# Designing a minibinder against a DUF4595 protein

A surface that mixes aromatic rings with charged side chains poses a double problem: a binder must cover the nonpolar patches without burying charges that have no partner. The site on this target, a DUF4595 domain-containing protein from Flavobacteriaceae, was such a surface, built largely of β-strands.

Target sequence: MQNNLILLLLVTVIFSCSNSESNENDNQPKLIMVTELITQNGELTDFGPESNVTYQYNSNNFVSVLTASGGYIKEFTYNSNNQVISETYNNENGVSYTINYMYENGLITMETYEDDSYIEFVYTNNLVSQMLFNYPNNPQNNSSISLTYDANANIKTLIDDATSEIFESYDYDNMINPFSLLFPSSYNKIKRISNNNMTYREDCNRITVYDYNNQNLPMSSTYNDCGGFTKERVYFYE

Starting minibinder, 79 residues: MIIEIRIKLYDGKEYFILIDDDDDDSLFDKEIYIFEVDKNGDFEIPFVLNAPNYSNLEDIIEDVLDELGIDEDDIEEIE

Computed backbone of the complex, before any changes:
């Protein structure tokens, strides 16, 4: 009687008239591939050979399949309202895992994993203001973070709720982040995919520099990382 | 991007660790999936952790080893 009753009841009570998602960016070029090259102190590394990720879209112009050069695939399942309800990872070694998403009023309120762990999302003004990490089988790992936003609804800071200390802050350009166009807004919110392109991250004082095409979308980006690493991306559109 | 790490112990036990870094580097928030490989080569249900505060892979590996109770002396090979 002590096991999981409250969590199951919370999941089953929430029902709403959710609105269909649509990709209003249908006239934008579609991001079809990103490559990444990693160097350390100006030299190629054994740790990060060149990699790529390709994206395949469904008939509603949302990503249905992501394929990586490392031999894995992620598949996204949508309901009839064009909301992501699950995603499944598979690789060449037979490793498989599924994440499920639960909705209330068109917003994702819970992300659930196969080991019964889950994330609860708390919203303020339709933006995620807090993430609650729950581990029923290891409750000592339970934690939470709080989020603040800039005027364009990009995440500005992350706050460790245990200490009330800001542990991340970000700056952005005013151009469209092509990753924000891959999935419905509800998915982007909980995956913390920004509306604009990140140009600064406080951790390691990471600066990202972009080269833009004539449509103001990134063609390439380069950023510094801790330990003298530099990461270069190339963006391919169709 | 998903980063795959393989840890092999001297007794032959093996773990696959997947770090799901799907965002565009705007956030360092790692979902970490830890799969134990059984005697038949089959993967068990993963143990999942979130690592929102880590800035590098080495710190993530150390936390995973601590969570699993793995002594570094027992490790034959890491990726």
């Amino acid at each position: 009687m002590q096991n999981n009753l409250i969590l199951l009841l919370l999941v089953t009570v929430i029902f709403s008239c959710s609105n269909s998602e649509s990709n209003e960016n249908d006239n934008q070029p579609k991001l079809i591939m990103v490559t990444e090259l990693i160097t350390q102190n100006g030299e190629l590394t054994d740790f990060g050979p060149e990699s790529n990720v390709t994206y395949q879209y469904n008939s509603n112009n949302f990503v249905s399949v992501l394929t990586a050069s490392g031999g894995y695939i992620k598949e996204f399942t949508y309901n009839s309202n064009n909301q992501v309800i699950s995603e499944t990872y598979n690789n060449e070694n037979g490793v498989s895992y599924t994440i499920n998403y639960m909705y209330e009023n068109g917003l994702i309120t819970m992300e659930t994993y196969e080991d019964d762990s889950y994330i609860e999302f708390v919203y303020t003004n339709n933006l995620v203001s807090q993430m609650l990490f729950n581990y029923p089988n290891n409750p000592q790992n339970n934690s939470s973070i709080s989020l603040t936003y800039d005027a364009n609804a990009n995440i500005k800071t992350l706050i460790d709720d245990a200490t009330s200390e800001i542990f991340e802050s970000y700056d952005y350009d005013n151009m469209i982040n092509p990753f924000s166009l891959l999935f419905p807004s509800s998915y982007n919110k909980i995956k913390r995919i920004s509306n604009n392109n990140m140009t600064y991250r406080e951790d390691c004082n990471r600066i990202t520099v972009y080269d833009y095409n004539n449509q103001n979308l990134p063609m390439s980006s380069t950023y510094n990382d801790c330990g003298g690493f530099t990461k270069e991306r190339v963006y391919f559109y169709e | 991007m998903i980063i795959e790490i393989r840890i092999k112990l001297y007794d032959g036990k093996e773990y696959f660790i997947l770090i799901d870094d799907d965002d565009d580097d705007s956030l360092f928030d790692k979902e970490i999936y830890i799969f134990e490989v059984d005697k038949n080569g089959d993967f068990e249900i993963p143990f999942v952790l979130n690592a929102p505060n880590y800035s590098n892979l080495e710190d993530i590996i150390e936390d995973v080893l601590d969570e699993l109770g793995i002594d570094e002396d027992d490790i034959e090979e890491i990726e």

None of these binders was made or assayed; their structures and binding effects were all predicted. Each candidate was built from, and compared with, the current lead, meaning the best design up to that point. Mutations always refer to the binder.

## Ile3→Leu/Asp22→Glu/Leu27→Pro/Phe28→Ala

In the starting binder, loop residues Leu27 and Phe28 rested against target Arg192 and Arg201, respectively. Binder Asp22 grazed target Lys74, and Ile3 had no stable partner.

Predicted affinity rose, and this candidate became the current lead. Pro27 nestled against target Ile155, Tyr170 and Tyr172 and made a backbone hydrogen bond to Arg192, while the other new residues made little contact. Proline restricts the backbone and sits well against aromatic rings, so it may have organized the loop, although its contribution was not isolated here.

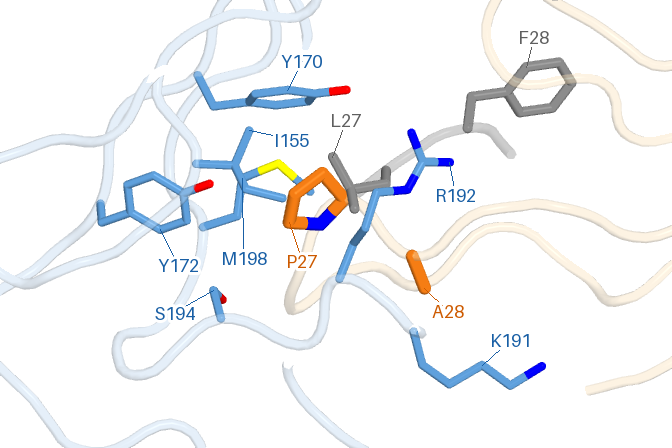
Leu27→Pro/Phe28→Ala, with old side chains in gray, new ones in orange, and target residues including Ile155, Tyr170, Tyr172 and Arg192 in blue. The close-ups each come from a single predicted structure, whose polar contacts are dashed; the text counts only contacts that most of the models share.

## Ile2→Leu/Pro27→Ile

Binder Ile2 lay against target Tyr72, Lys74 and Tyr89, while Pro27 occupied the target's Tyr170 and Tyr172 patch.

This was a far poorer predicted binder. It could not be placed reliably on the target, so its contacts were unknown. Both mutations kept nonpolar character, which suggested that shape or backbone geometry mattered at one position or both.

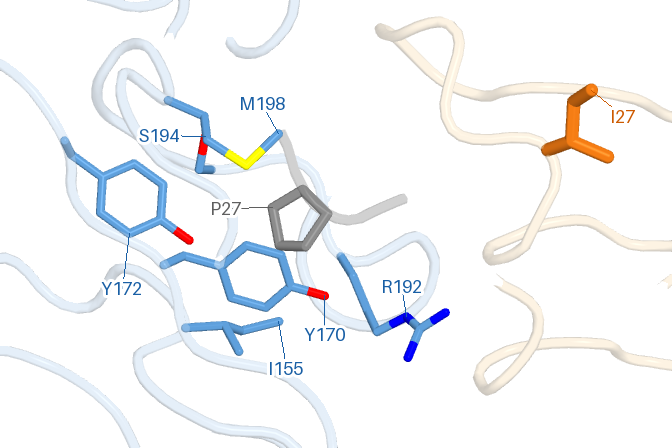
Pro27→Ile laid onto the earlier pose, near target Tyr170, Tyr172 and Arg192.

## Asp24→Phe/Glu67→Phe

Binder Asp24 formed salt bridges with target Arg206, Lys231 and Arg233, but also sat near the like charge of Glu36. In the binder's helix, Glu67 hydrogen-bonded to target Asn141.

The candidate was a better predicted binder, and both mutations were kept. Phe24 lay in a different environment, among target Phe179, Phe183 and Ile193, with a backbone hydrogen bond to Asn177. Phe67 touched target Asn138 and Asn141. Burying nonpolar surface plausibly outweighed the lost salt bridges, though neither mutation could be credited alone.

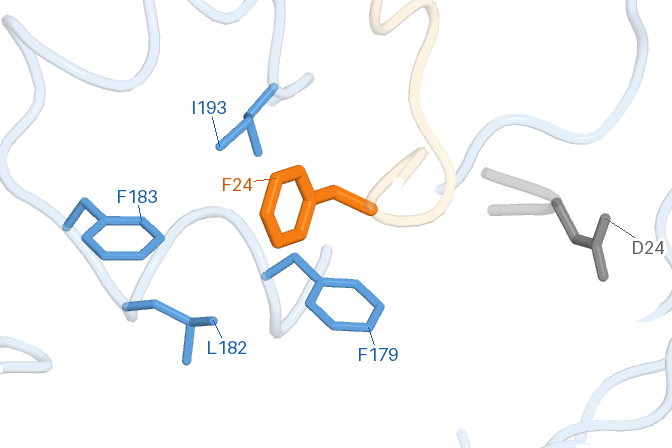
Asp24→Phe, with the old binder laid onto the new pose, near target Phe179, Phe183 and Ile193.

## Pro27→Leu

In the current lead, Pro27 contacted target Tyr170, Tyr172 and Met198, and its backbone bonded to Arg192.

Predicted affinity fell sharply. Leucine still reached both tyrosines, but the Arg192 bond disappeared, as did the bond from binder Phe24 to target Asn177. That a single mutation disturbed its neighbors suggested that proline helped shape the whole loop.

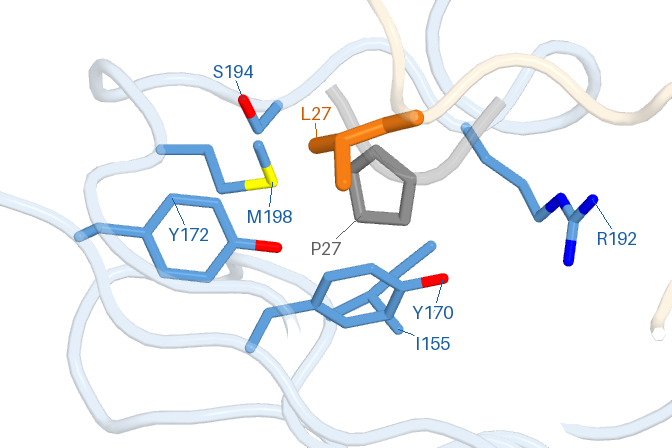
Pro27→Leu beside target Tyr170, Tyr172, Arg192 and Met198.

## Phe16→Arg/Glu31→Asp/Phe35→His/Phe67→Tyr

Binder Phe16 and Phe35 both covered target Val95. Glu31 paired with target Lys191, and Phe67 touched target Asn138 and Asn141.

The result was a much poorer predicted binder, with no dependable binding arrangement. Surrounding a valine with more polar groups may have been costly, as may shortening the acid, but these effects could not be separated.

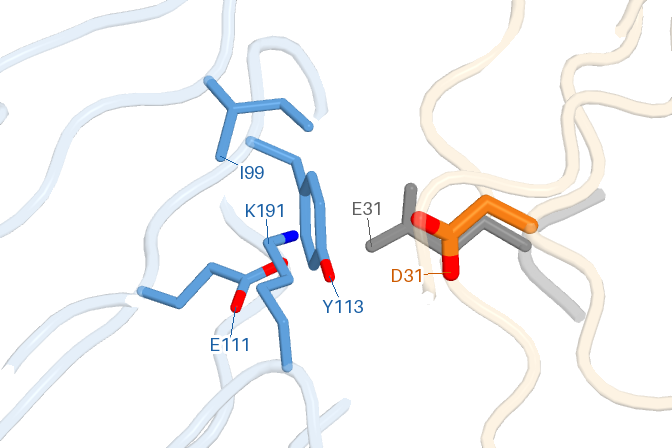
Glu31→Asp laid onto the earlier pose, near target Glu111, Tyr113 and Lys191.

## Pro27→Leu/Glu31→Leu

Binder Pro27 sat on the target's tyrosine pair, while Glu31 lay near both the positive Lys191 and the negative Glu111 of the target.

Predicted affinity fell. This time Leu27 kept proline's partners, including a backbone bond to target Arg192, and Leu31 exchanged the salt bridge for contact with target Tyr113. The loss was smaller than with Pro27→Leu alone, so a nonpolar residue at binder position 31 may have partly compensated.

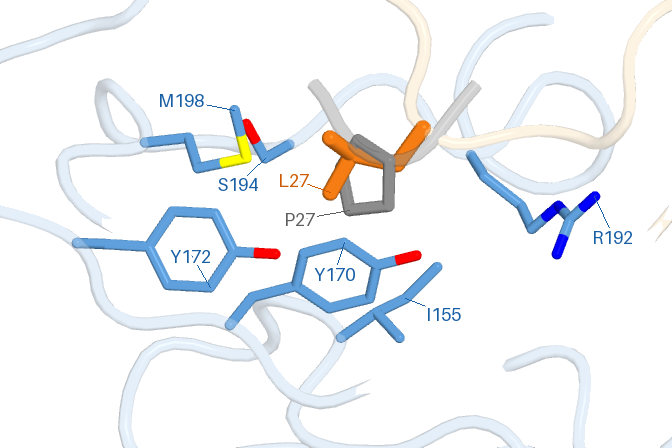
Pro27→Leu among target Ile155, Tyr170, Tyr172 and Arg192.

## Glu4→Arg/Asp25→Glu

Binder Glu4 only brushed target Tyr89 and Asn91. Asp25 was closely surrounded, touching target Phe179 and Tyr210, pairing with Arg233, and hydrogen-bonding to Tyr235 and the Met198 backbone.

Predicted affinity fell steeply, and no reliable complex emerged. An extra methylene may have pushed the acid out of this network, although the charge reversal at binder position 4 could also have contributed.

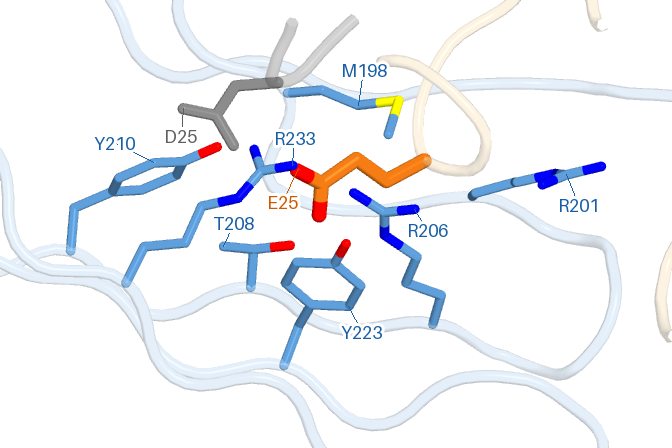
Asp25→Glu laid onto the earlier pose, near target Met198, Tyr210 and Arg233.

## Phe16→Leu/Ser26→Thr/Tyr33→Phe/Asn53→Phe

Binder Phe16 touched target Val95, and Ser26 hydrogen-bonded to target Asn177 and Ser194. Tyr33 lay on target Tyr97, and Asn53 on target Phe167 and Glu168.

Predicted affinity was essentially unchanged, so the current lead stayed. Phe33 and Phe53 reached additional nonpolar surface, and Leu16 still met target Val95. However, Thr26 lacked the bond to target Asn177, and binder Asp25 lost its backbone bond to target Met198. Gains and losses may have cancelled.

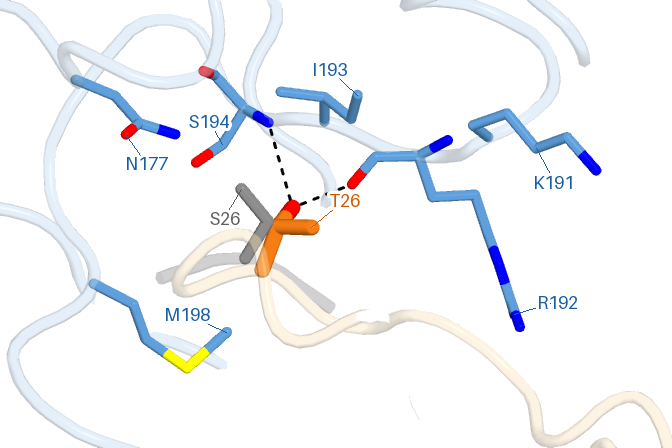
Ser26→Thr beside target Asn177, Arg192, Ile193 and Ser194.

## Met1→Trp/Phe16→Asn/Pro46→Val/Leu49→Val

Binder Met1 contacted target Ile38 and Phe47. Phe16 and Leu49 covered target Val95 and Tyr135, respectively, while Pro46 only skimmed the surface.

This candidate was a poorer predicted binder. Trp1 shifted to target Val34, Glu36 and Val53, Asn16 had no lasting contact, and both new valines scarcely reached the target. Binder Asn50 also lost its backbone bond to target Tyr135. Thinner coverage of several patches was a plausible cause.

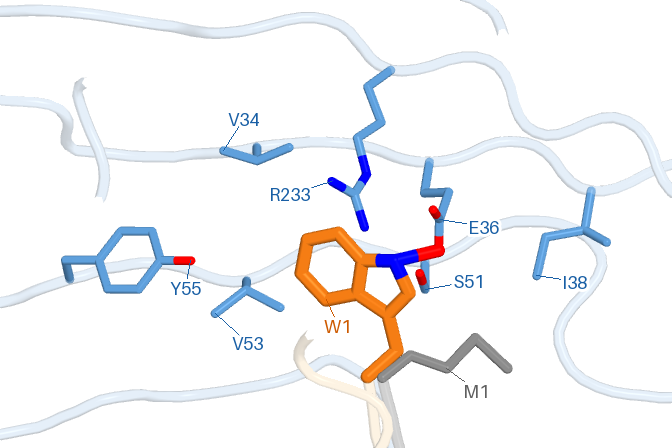
Met1→Trp near target Val34, Glu36, Ile38 and Val53.

## Leu18→Glu/Glu22→Arg/Phe24→Trp/Phe67→Tyr

Binder Leu18 lay across target Tyr89, Val95 and Tyr97, and Glu22 had no stable partner. Phe24 occupied the target's Phe179 pocket, and Phe67 touched target Asn138 and Asn141.

Predicted affinity fell. Trp24 and Tyr67 retained their predecessors' partners. Glu18 hydrogen-bonded to target Tyr89 and Asn91 but left Val95 and Tyr97, while Arg22 approached the positive target Lys74. Lost nonpolar contact and charge repulsion may have outweighed the new bonds.

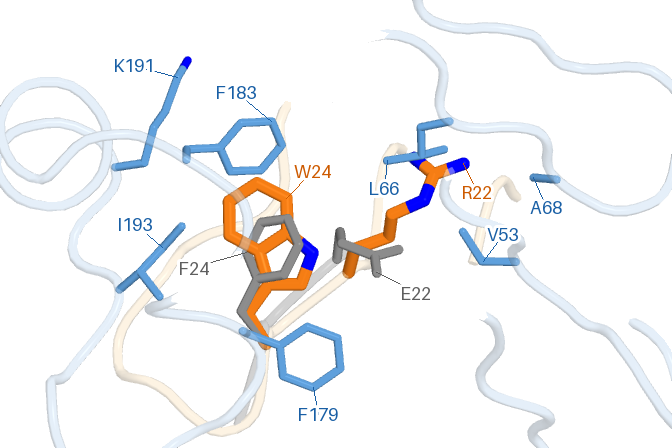
Phe24→Trp/Glu22→Arg with target residues including Leu66, Phe179, Phe183 and Ile193.

## Phe16→Tyr/Leu18→Val/Ile45→Gly/Ser55→Asn

Binder Phe16 and Leu18 covered the patch around target Val95, and Ile45 touched target Glu114. Ser55 hydrogen-bonded to target Asp203 and contacted Cys226.

Predicted affinity rose, making this the current lead. Tyr16 stayed on target Val95 and added hydrogen bonds to Asn91 and Asn93, while Asn55 added one to target Arg201. Val18 still touched target Tyr89 and Tyr97, and Gly45 made little contact. The set probably benefited from adding polar bonds while preserving much of the nonpolar contact.

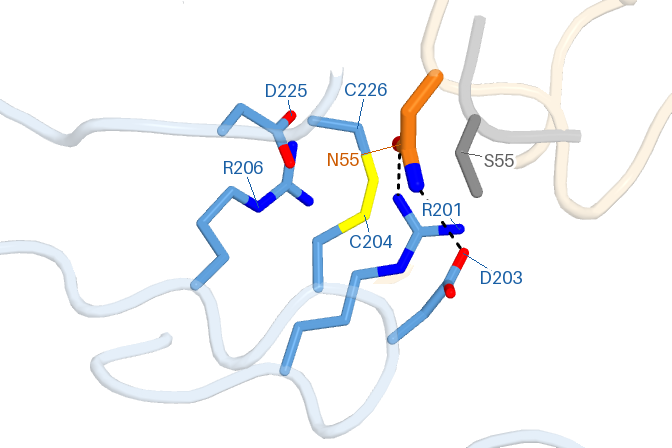
Ser55→Asn beside target Arg201, Asp203 and Cys226.

## Glu22→Gly/Pro27→Leu/Glu31→Leu/Asn53→His

Binder Glu22 made only glancing contacts, and Pro27 held the target's tyrosine pair. Glu31 paired with target Lys191, and Asn53 touched target Phe167.

The mutations gave a poorer predicted binder. Leu31 met target Tyr113 and His53 stayed on target Phe167, but Leu27 left the tyrosines altogether. Binder Phe24 and Asp25 also lost their backbone bonds to the target. Removing proline while adding a flexible glycine may have loosened the loop.

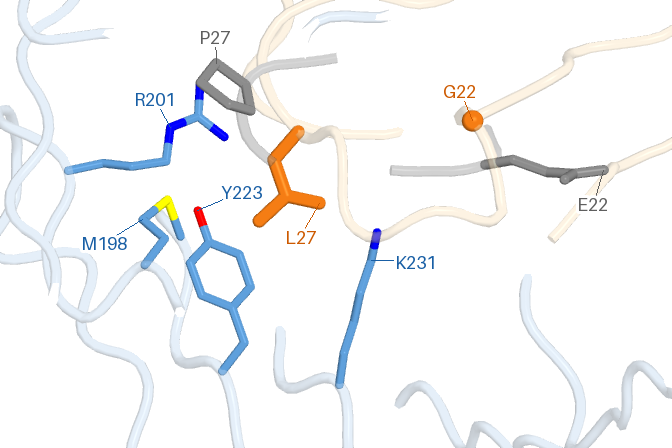
Pro27→Leu/Glu22→Gly, with the old binder laid onto the new pose, near target Met198, Arg201, Tyr223 and Lys231.

## Glu4→Asn/Asp25→Glu/Ser26→Thr/Pro27→Ala

Binder Glu4 hydrogen-bonded to target Tyr89 and Asn91. In the loop, Asp25 paired with target Arg233, Ser26 bonded to target Asn177 and Ser194, and Pro27 lay on the tyrosine pair.

Predicted affinity fell. Glu25 kept the salt bridge but lost target Phe179, Met198, Tyr210 and Tyr235 and approached Glu36. Thr26 lost serine's hydrogen bonds, Ala27 covered less surface, and Asn4 bonded only to target Tyr89. Even conservative replacements appeared to fit this loop poorly when combined.

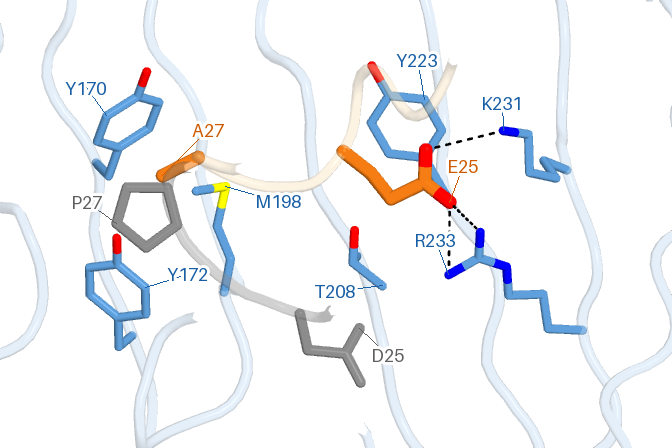
Asp25→Glu/Pro27→Ala, with the old binder laid onto the new pose, near target Tyr170, Tyr223, Lys231 and Arg233.

## Tyr54→Arg

Binder Tyr54 sat in a loop and had no persistent contact with the target.

This single mutation gave a better predicted binder and was carried forward. Arg54 had no persistent contact either. Elsewhere, binder Pro52 gained target Phe133 and Ile145, while binder Asn55 lost its bond to target Arg201. The effect may have been indirect, since the mutated residue's contacts did not explain it.

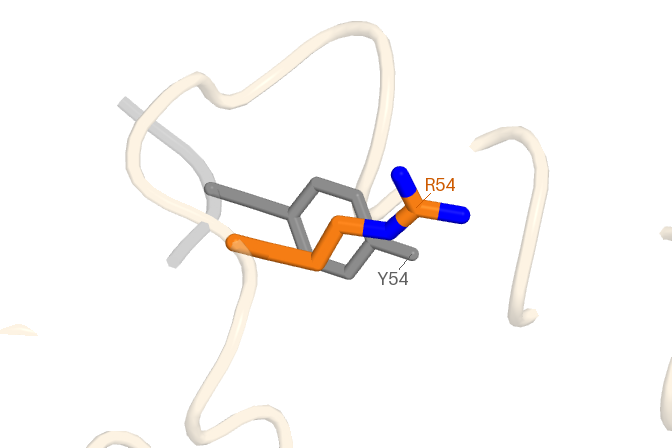
Tyr54→Arg, with no target residue close enough to be drawn.

## Arg6→Ile/Tyr33→Arg/Pro52→Thr/Leu57→Trp

Binder Arg6 had no stable partner. Tyr33 touched target Tyr97, Pro52 lay against target Phe133 and Ile145, and Leu57 met target Phe47.

Predicted affinity fell. Arg33 and Trp57 reached additional target residues, but Thr52 made only faint contact, and binder Asn50 lost its bond to target Tyr113. Loosening this region, or placing a charge against target Ile99 and the nearby tyrosines, may have been responsible.

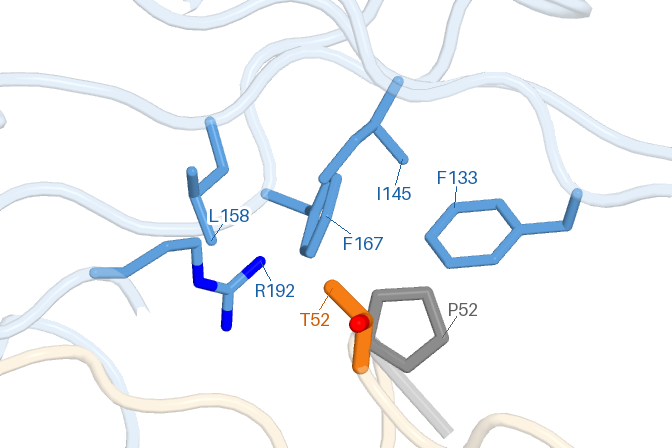
Pro52→Thr near target Phe133, Ile145 and Phe167.

## Tyr33→Ala/Asn50→Asp

Binder Tyr33 rested on target Tyr97. Asn50 touched target Phe133, hydrogen-bonded to Tyr113 and made a backbone bond to Tyr135.

This was a far poorer predicted binder. Ala33 still touched target Tyr97, and Asp50 kept its contacts apart from the bond to target Tyr113. An aspartate side chain lacks asparagine's hydrogen-bond donor and is costlier to bury, which offered one explanation; the missing ring at binder position 33 offered another.

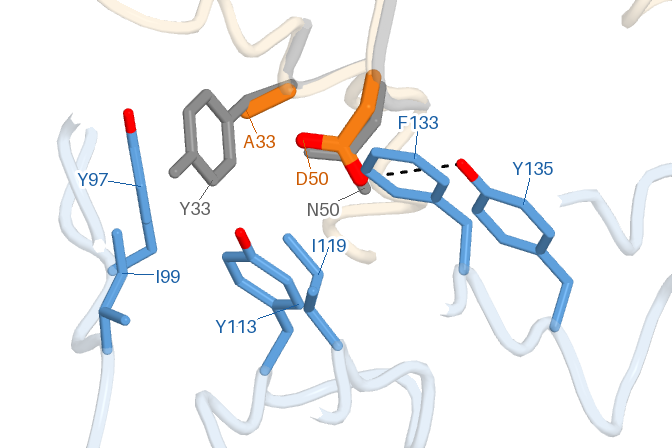
Asn50→Asp/Tyr33→Ala beside target Tyr97, Tyr113, Phe133 and Tyr135.

## Leu3→Met/Val18→Phe/Pro27→Phe/Phe43→Tyr

Binder Leu3 touched target Phe47, and Val18 met target Tyr89 and Tyr97. Pro27 lay against target Ile155, Tyr170 and Tyr172, and Phe43 covered target Asn93, Gly94 and Val95.

Predicted affinity fell greatly, and the binder's position became uncertain. Losing proline was a likely contributor, given the earlier candidates, though added bulk elsewhere could also have interfered.

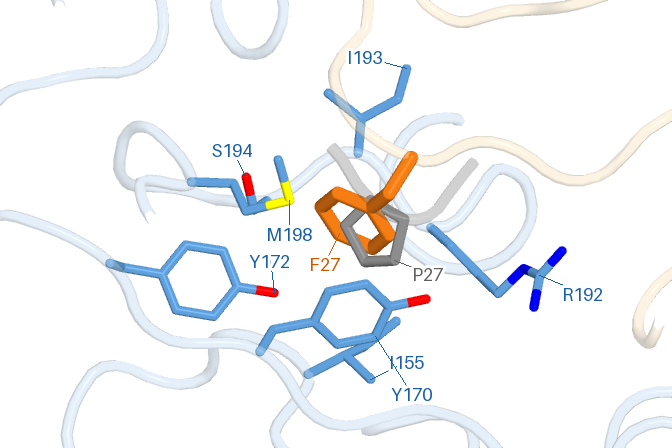
Pro27→Phe with target Ile155, Tyr170, Tyr172 and Arg192.

## Asn50→Asp/Pro52→Lys

Binder Asn50 and Pro52 shared target Phe133. The former also bonded to target Tyr113 and Tyr135, and the latter touched target Ile145.

The candidate was a much poorer predicted binder. Asp50 stayed on target Phe133 but lost its hydrogen bonds, and Lys52 found no lasting partner. This largely aromatic and aliphatic patch seemed ill suited to charged residues.

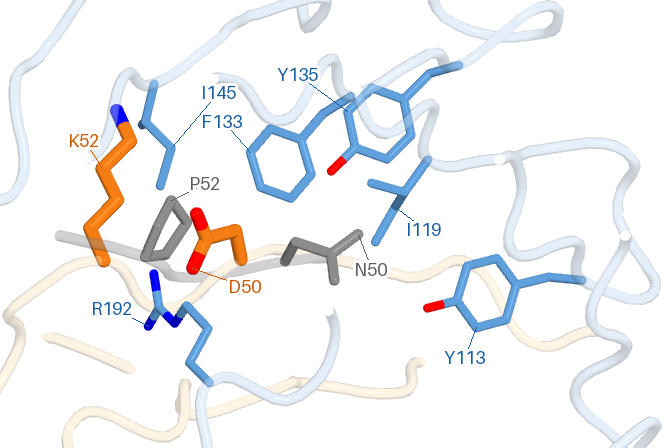
Asn50→Asp/Pro52→Lys near target Tyr113, Phe133, Tyr135 and Ile145.

## What the predictions favored

The best design was the lead established by Tyr54→Arg. It carried Ile3→Leu/Phe16→Tyr/Leu18→Val/Asp22→Glu/Asp24→Phe/Leu27→Pro/Phe28→Ala/Ile45→Gly/Tyr54→Arg/Ser55→Asn/Glu67→Phe and was a far better predicted binder than the start, with a confidently modelled interface.

Final sequence: MILEIRIKLYDGKEYYIVIDDEDFDSPADKEIYIFEVDKNGDFEGPFVLNAPNRNNLEDIIEDVLDFLGIDEDDIEEIE

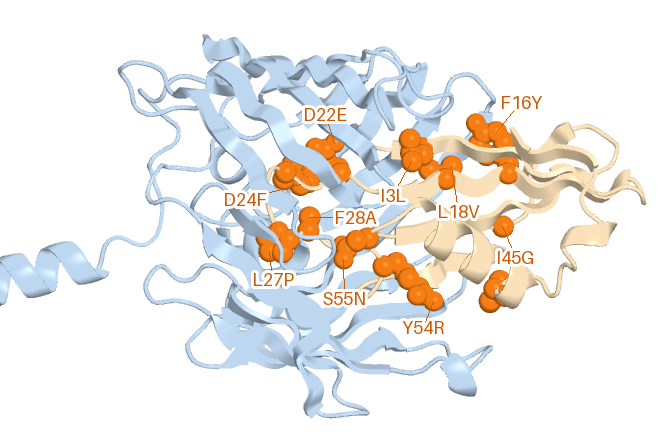
The final complex, with the target in pale blue, the binder in pale orange, and side chains that differ from the start as orange spheres.

Above all, the predictions favored a precisely shaped binder loop. Phe24 supplied a ring for target Phe179 and Ile193, Asp25 a short acid for target Arg233 and Tyr235, and Ser26 a small hydroxyl for target Asn177 and Ser194. Pro27, against target Tyr170 and Tyr172, had the firmest support: every candidate that replaced it lost predicted affinity, including a single mutant. Just ahead of this segment, binder Glu22 and Asp23 offered negative charge to the target's arginines.

Along the strands, the predictions favored nonpolar or aromatic residues at binder positions 16, 18, 33, 35 and 43, covering target Tyr89, Val95 and Tyr97, with binder Tyr16 also reaching nearby asparagines. Near target Phe133, they favored a neutral amide at binder position 50 and proline at 52.

The predictions disfavored replacing binder Pro27, lengthening Asp25, and introducing charges against the nonpolar patches. The last two cautions came from combined mutations and were therefore less certain.